Scientist: The surface this binder covers combines helices, strands and a loop, with aromatic side chains lying near acidic ones. It belongs to a YchJ-like middle NTF2-like domain-containing protein from Simiduia, and our design is an 81-residue minibinder.

The target sequence is: MLVESCPCCSGKSYAACCGPIHAGGAAASPETLMRSRFAAHALGLFDYILASWSDEARPAVDQAGLRDWLAAAQFGHLRVIAAQDDWVEFECWYKQNDQLEQLHDRSYFVHEHGHWRYHRSEAPRSKPSVPGRNDPCPCGSGKKHKKCCG

The starting binder is: SLYERLRGMFRAYAEAYERGEEPEGPPSAPYERYGLENRTADEVIENLNANGEFTEEEKEELKEDFRRVQEAYRRYREARQ

Folding the sequences together gives this model.
Amino acid sequence: MLVESCPCCSGKSYAACCGPIHAGGAAASPETLMRSRFAAHALGLFDYILASWSDEARPAVDQAGLRDWLAAAQFGHLRVIAAQDDWVEFECWYKQNDQLEQLHDRSYFVHEHGHWRYHRSEAPRSKPSVPGRNDPCPCGSGKKHKKCCG
Amino acid sequence: SLYERLRGMFRAYAEAYERGEEPEGPPSAPYERYGLENRTADEVIENLNANGEFTEEEKEELKEDFRRVQEAYRRYREARQ
């Protein structure tokens, strides 16, 4: 039994969303690439994540650190706040050391050799959201937030 | 050079945290925070030096800068708790 919903939280199945991109297809937009990167983190697809960085940024990635983090974290939910021609503002949640962590960022992308690539980030422009007490926990447990990480 | 880029990045991160601010620039990914909390400067710098590009002096300078980021980050986190 495989994942019915794509881990990128688009509402589509993996096969109809990030699967073809992970298999080598080009993401149509920065938003699509960013969703594919989040799904790759949730699925532990190290080689995909590394390859999705721009040529300029990739040498500064601590590959061993990335591998260790992917093994230690459990990725839950992604929310895209805004997207434009070359950037995406988003928030996401992951669980690490039994604590819910949140990342809020504005990520910038470049188009290289027919593929969108993650290039850099900037400070976000909007406030991060707070999960509702009765909403599903963004850690991905399936429990209400108030009964899980709340 | 990669050395110069990393020096600049680590110093900027340390200075931002010392001011009580989140750093800007490439990228404040969650794995970088994981590294600040869980990895040693030796481990991080040796992995960034995969192609043998840094001299021994450059490695020690980068490790010193990374440790400065780690201490600044730790104090920054404590101030927010």

How should I read the comparisons?

Colleague: All the structures and outcomes are predicted by a model, and none has been checked by experiment. Each round compares a variant with the parent, meaning the best design up to that point.

Scientist: The first round makes P26V, in the loop after the binder's first helix. What happens?

Colleague: It scores below the parent. Binder Pro26 rests against target Arg120, and with valine there the binder cannot be placed reliably. The proline ring may hold the loop in a useful shape, though no new contacts are available to support that idea.

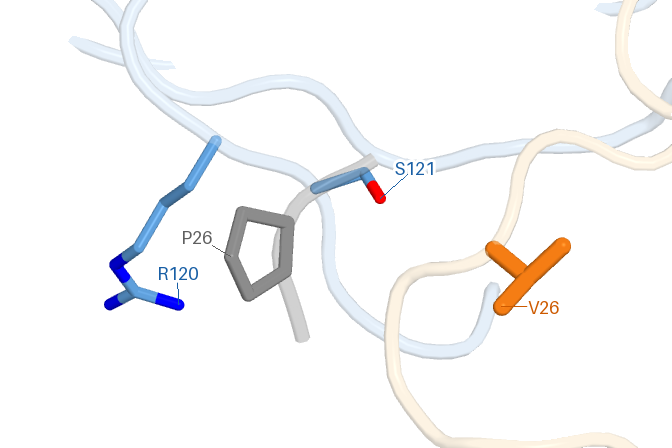
P26V overlaid on the parent's pose near target Arg120 and Ser121, with the old side chain gray, the new one orange and target residues blue. Dashes in these pictures mark polar contacts in a single prediction; some don't hold up in repeat predictions, and the text doesn't count them.

Scientist: What about P27F in that loop, together with Y34R in the second helix?

Colleague: The pair is expected to hurt. In the parent, Pro27 lies against target Trp53 and Tyr118, while binder Tyr34 covers target Asp68, Trp69, Ala72 and Gln96. The variant has no dependable binding geometry, and the blame cannot be assigned to either mutation alone.

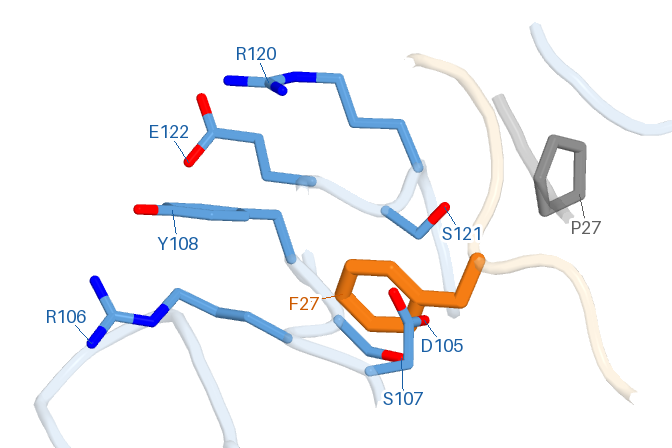
P27F superimposed on the parent's pose, with target residues including Asp105, Tyr108 and Arg120.

Scientist: And R39H, in the loop following the second helix?

Colleague: That scores below the parent. Binder Arg39 forms salt bridges with target Asp62 and Asp68 and touches Ala64 and Gly65. Histidine is shorter and mostly uncharged, so it probably serves this acidic patch poorly. The variant's placement is uncertain, and the starting design remains the parent.

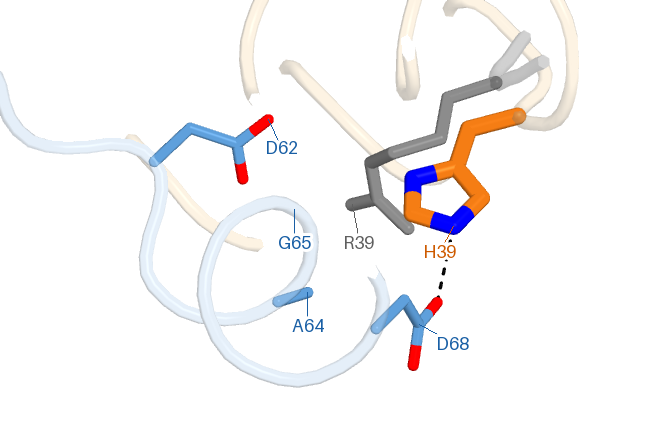
R39H beside target Asp62, Ala64, Gly65 and Asp68.

Scientist: Next come A29F in the first loop and G35L in the second helix. How do they fare?

Colleague: Together they score far above the parent, and both are carried forward. Neither original residue touches the target consistently. Now Phe29 reaches target Leu103, and Leu35 lies against target Asp62 and Gly65. Nearby, binder Asn47 gains a hydrogen bond to Asp62, while binder Arg39 gives up its salt bridge to that residue and leans on target Asp68. Burying more nonpolar surface plausibly explains the gain, but the two mutations' shares are unknown.

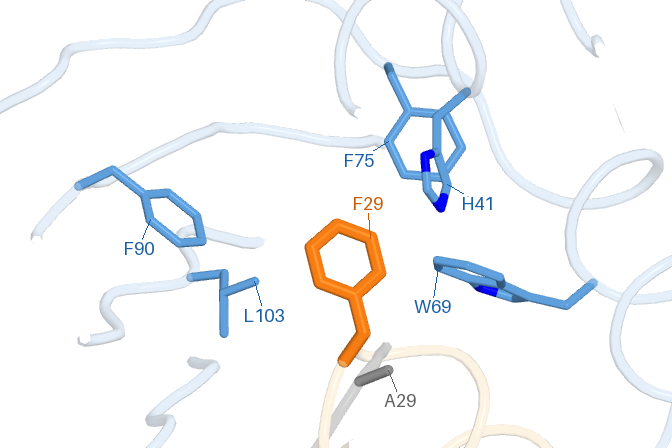
A29F among target His41, Trp69, Phe75, Phe90 and Leu103.

Scientist: What does V44L do in the third helix?

Colleague: It scores about level with the parent and is not kept. Binder Val44 only grazes target Asp62, and the longer leucine makes fuller contact. Binder Arg39 regains its salt bridge to Asp62, but binder Leu6 loses touch with target Ala60, so gains and losses may cancel.

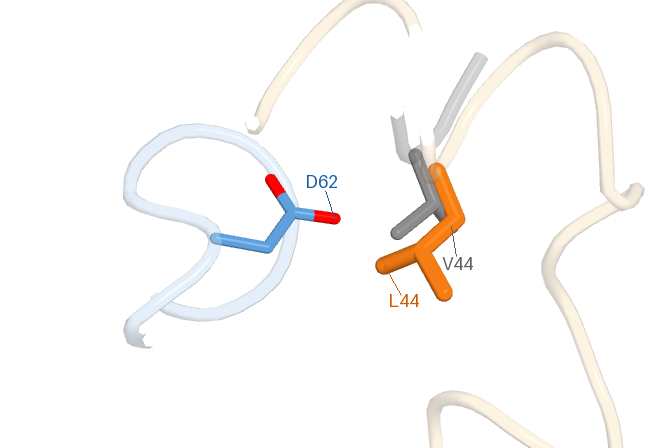
V44L next to target Asp62.

Scientist: How about Y34N on its own, in the second helix?

Colleague: It is expected to hurt a great deal. The parent's Tyr34 sits against target Asp68 and Trp69, and with asparagine no trustworthy arrangement emerges. A small polar amide probably cannot replace a broad aromatic ring against tryptophan.

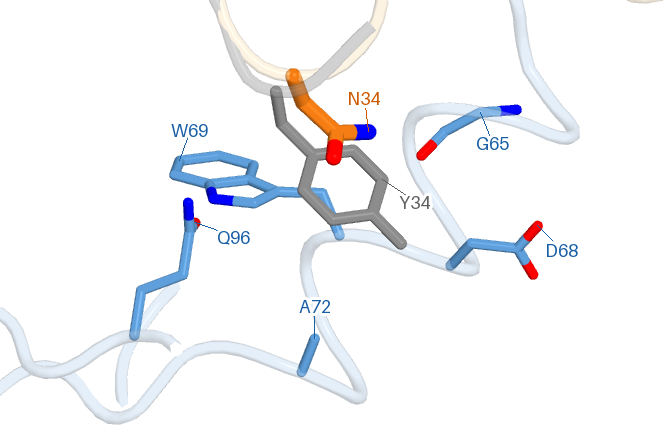
Y34N laid onto the parent's pose, near target Asp68, Trp69 and Ala72.

Scientist: Over in the binder's first helix, what is the effect of L2M?

Colleague: The variant scores far below the parent. Binder Leu2 nestles against Pro59 and Ala60 in the target's loop, whereas the methionine version has no clear docking position. Both side chains are hydrophobic, so leucine's compact, branched shape may be what counts.

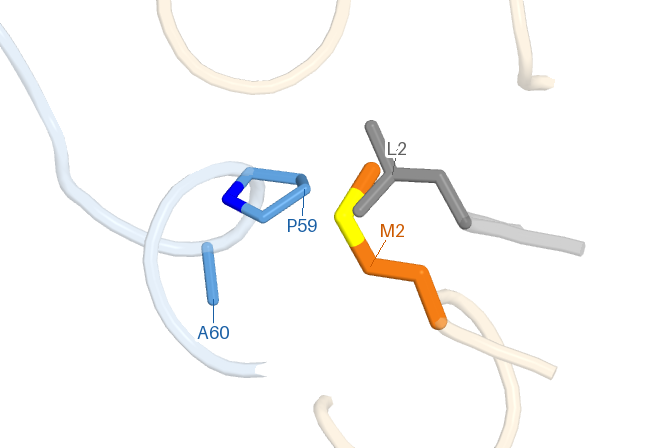
L2M beside target Pro59 and Ala60.

Scientist: And P30Y, just before the second helix?

Colleague: It is expected to make little difference, so the parent stays. Binder Pro30 touches target Trp69, Tyr94 and Leu103. Tyrosine loses Tyr94, keeps the other two and extends to target His41, Phe90 and Tyr118. The contacts do not explain why that wider reach brings no benefit.

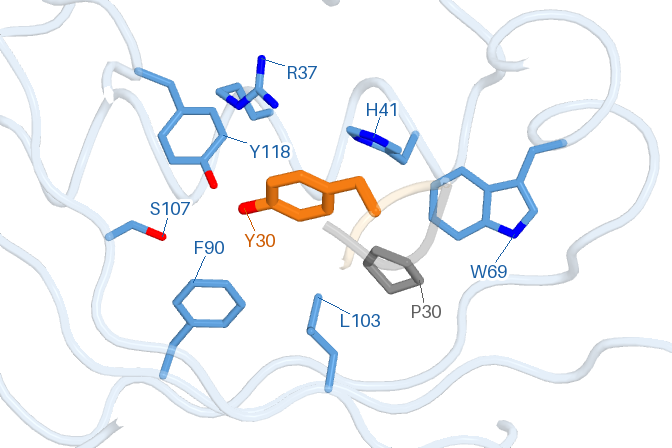
P30Y with target residues including His41, Trp69, Phe90, Leu103 and Tyr118.

Scientist: Back in the first helix, how does L2F compare?

Colleague: It scores far below the parent. Leucine's fit against target Pro59 and Ala60 gives way to a complex too uncertain to interpret. With methionine and phenylalanine both faring badly, I infer that this spot needs a particular shape as well as hydrophobicity.

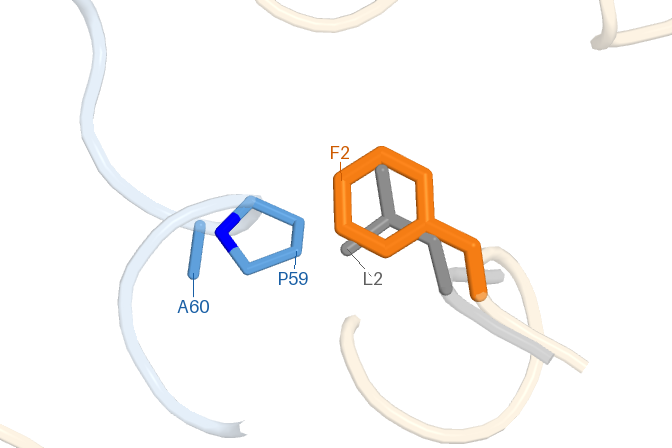
L2F alongside target Pro59 and Ala60.

Scientist: What happens with P27N in the first loop?

Colleague: It scores above the parent and takes its place. Binder Pro27 rests on target Trp53, Ala57 and Tyr118, while Asn27 instead hydrogen-bonds to Tyr118 through its backbone. Elsewhere, binder Met9 meets target Ala60, and binder Glu24 and Arg33 form salt bridges with target Arg120 and Glu101, respectively. Proline restricts the backbone and lacks an amide hydrogen, so replacing it may allow the new bond.

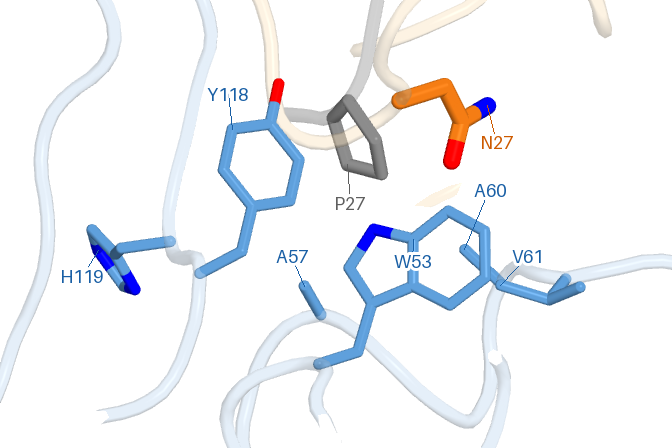
P27N near target Trp53, Ala57 and Tyr118.

Scientist: On that new parent, what does Y34K do in the second helix?

Colleague: It is expected to hurt badly. Here binder Tyr34 contacts target Asp68, Trp69, Ala72 and Gln96, and lysine leaves the binder's position unresolved. A positive charge might seem suited to Asp68, but this round and Y34N both suggest that the ring's packing matters more.

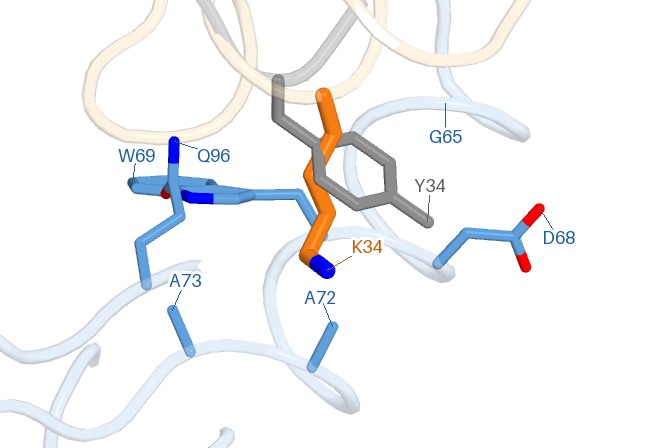
Y34K overlaid on the parent's pose, with target Asp68, Trp69, Ala72 and Gln96.

Scientist: And V44E, in the third helix?

Colleague: That scores far below the parent, with no reliable model of the complex. Binder Val44 sits just within reach of target Asp62, so glutamate would bring two negative charges together. Since the larger leucine is tolerated, repulsion is a likelier cause than size.

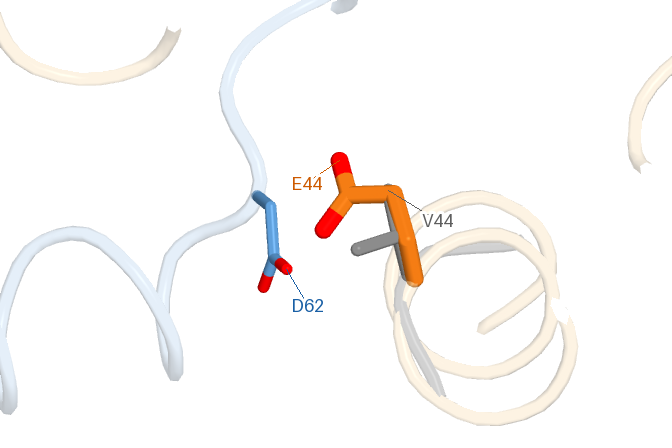
V44E superimposed on the parent's pose beside target Asp62.

Scientist: This round pairs L35Y in the second helix with Q81W at the binder's C-terminus. What is the result?

Colleague: The pair scores far below the parent. Binder Leu35 touches target Gly65, whereas Tyr35 touches target Asp62. Binder Gln81 has no lasting partner, but Trp81 spreads over target Gln99, Glu101, Ser126, Lys127 and Pro128. These contacts do not account for the drop, and either mutation could be responsible.

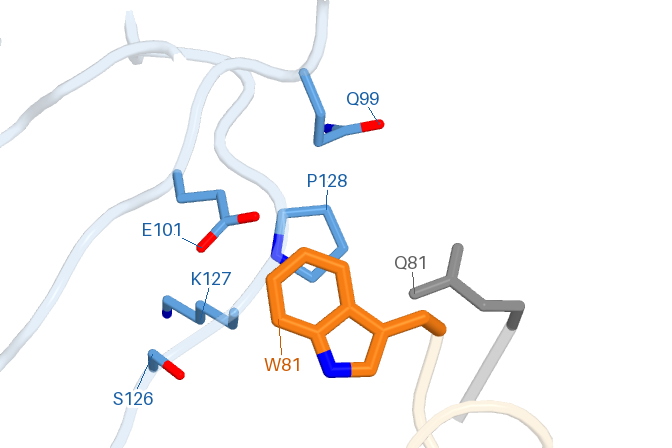
Q81W with target Gln99, Glu101, Ser126, Lys127 and Pro128.

Scientist: What about P30G, at the end of the first loop?

Colleague: It is expected to help greatly, and this variant becomes the parent. Binder Pro30 lies against target Trp69 and Tyr94, which glycine only brushes. Its neighbours gain, however: binder Ser28 hydrogen-bonds to target His41, and binder Phe29 reaches target Met34 and Arg37. Some contacts earlier in the loop go, including binder Glu24's salt bridge to target Arg120. Tyrosine at position 30 makes little difference on an earlier parent, so glycine's small size or flexibility may be what lets the loop settle.

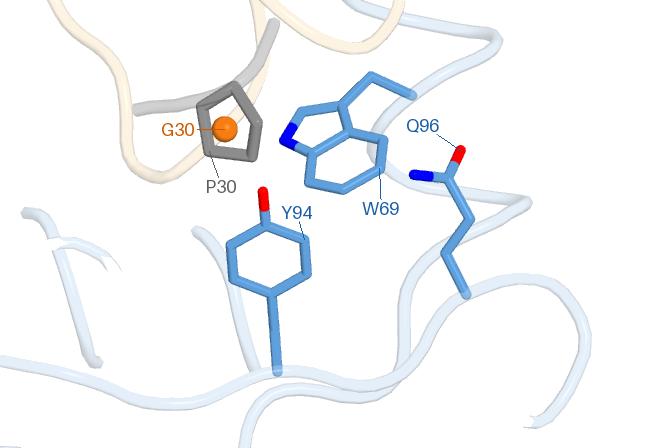
P30G near target Trp69, Tyr94 and Gln96.

Scientist: How does F29M fare, one position earlier?

Colleague: It scores about the same as the parent, and phenylalanine stays. Binder Phe29 sits among target Met34, Arg37, Phe38, His41, Phe75 and Phe90. Methionine loses Arg37 and Phe75 but keeps the rest, along with a hydrogen bond from its backbone to target Trp69. This pocket seems to accept a sizeable hydrophobic side chain with or without a ring.

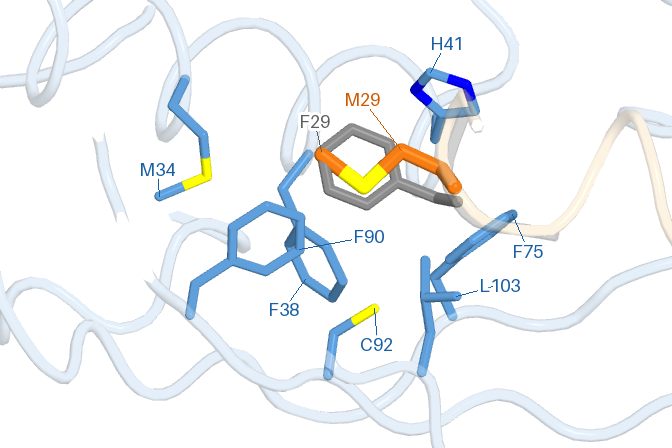
F29M among target Met34, Phe38, His41, Phe75 and Phe90.

Scientist: And E24K in the first loop, combined with Y34S in the second helix?

Colleague: That combination is expected to hurt severely. Binder Glu24 lies close to the like-charged target Glu122, while binder Tyr34 covers target Asp68, Trp69 and Ala72. The variant finds no convincing placement. Losing the tyrosine is the likelier cause, given the single mutations there, but this round cannot separate the two.

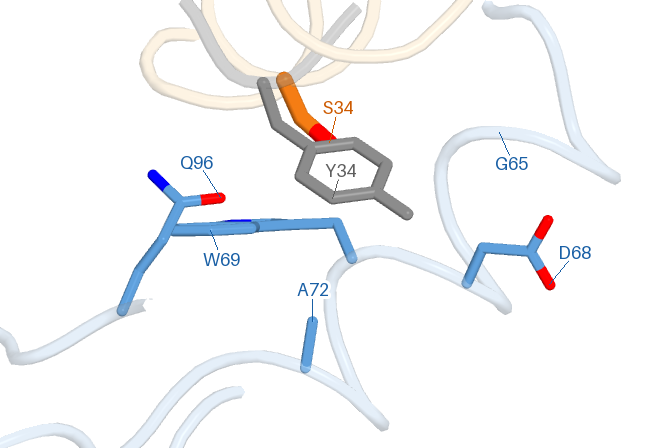
Y34S laid onto the parent's pose, beside target Asp68, Trp69 and Ala72.

Scientist: What does E24L do by itself in that loop?

Colleague: It scores roughly even with the parent and is not adopted. Leucine removes the negative charge beside target Glu122 and lies along target Ser121, Glu122 and Ala123. However, binder Gly25 loses its backbone hydrogen bond with Ser121, which may offset any relief.

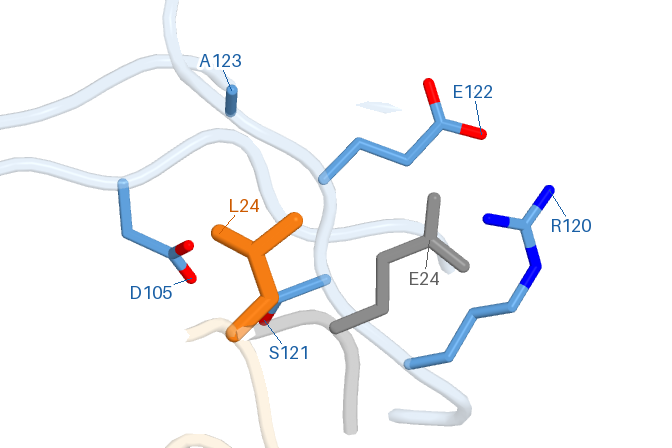
E24L near target Arg120, Ser121, Glu122 and Ala123.

Scientist: Which design ranks highest overall?

Colleague: The one carrying P27N, A29F, P30G and G35L. It scores far above the starting binder, and its interface is predicted with confidence.

Its sequence is: SLYERLRGMFRAYAEAYERGEEPEGPNSFGYERYLLENRTADEVIENLNANGEFTEEEKEELKEDFRRVQEAYRRYREARQ

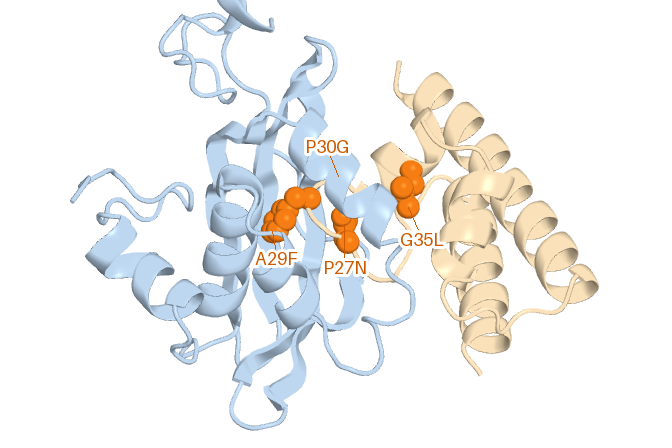
The whole final complex, with the target pale blue, the binder pale orange and the side chains that differ from the start as orange spheres.

Scientist: So what does this target want from a binder?

Colleague: The predictions favor hydrophobic anchors with an adaptable loop. Binder position 29 suits phenylalanine or methionine, in the pocket around target Met34, Phe38 and Phe90. Position 34 prefers tyrosine against target Trp69, and position 2 prefers leucine against target Pro59 and Ala60. Binder Leu35 covers target Gly65, though its benefit is seen only together with Phe29. In the binder's loop, Asn27 and Gly30 are favored over proline, while Pro26 is favored over valine. Facing target Asp62 and Asp68, the modelled partners are binder Asn47 for a hydrogen bond and Arg39 for a salt bridge.

In the binder, the predictions argue against asparagine or lysine at 34, methionine or phenylalanine at 2, histidine at 39 and a negative charge at 44. They also give no reason to add bulk merely to touch more of the target: at position 30, the favored residue is the smallest, apparently because it lets its neighbours fit.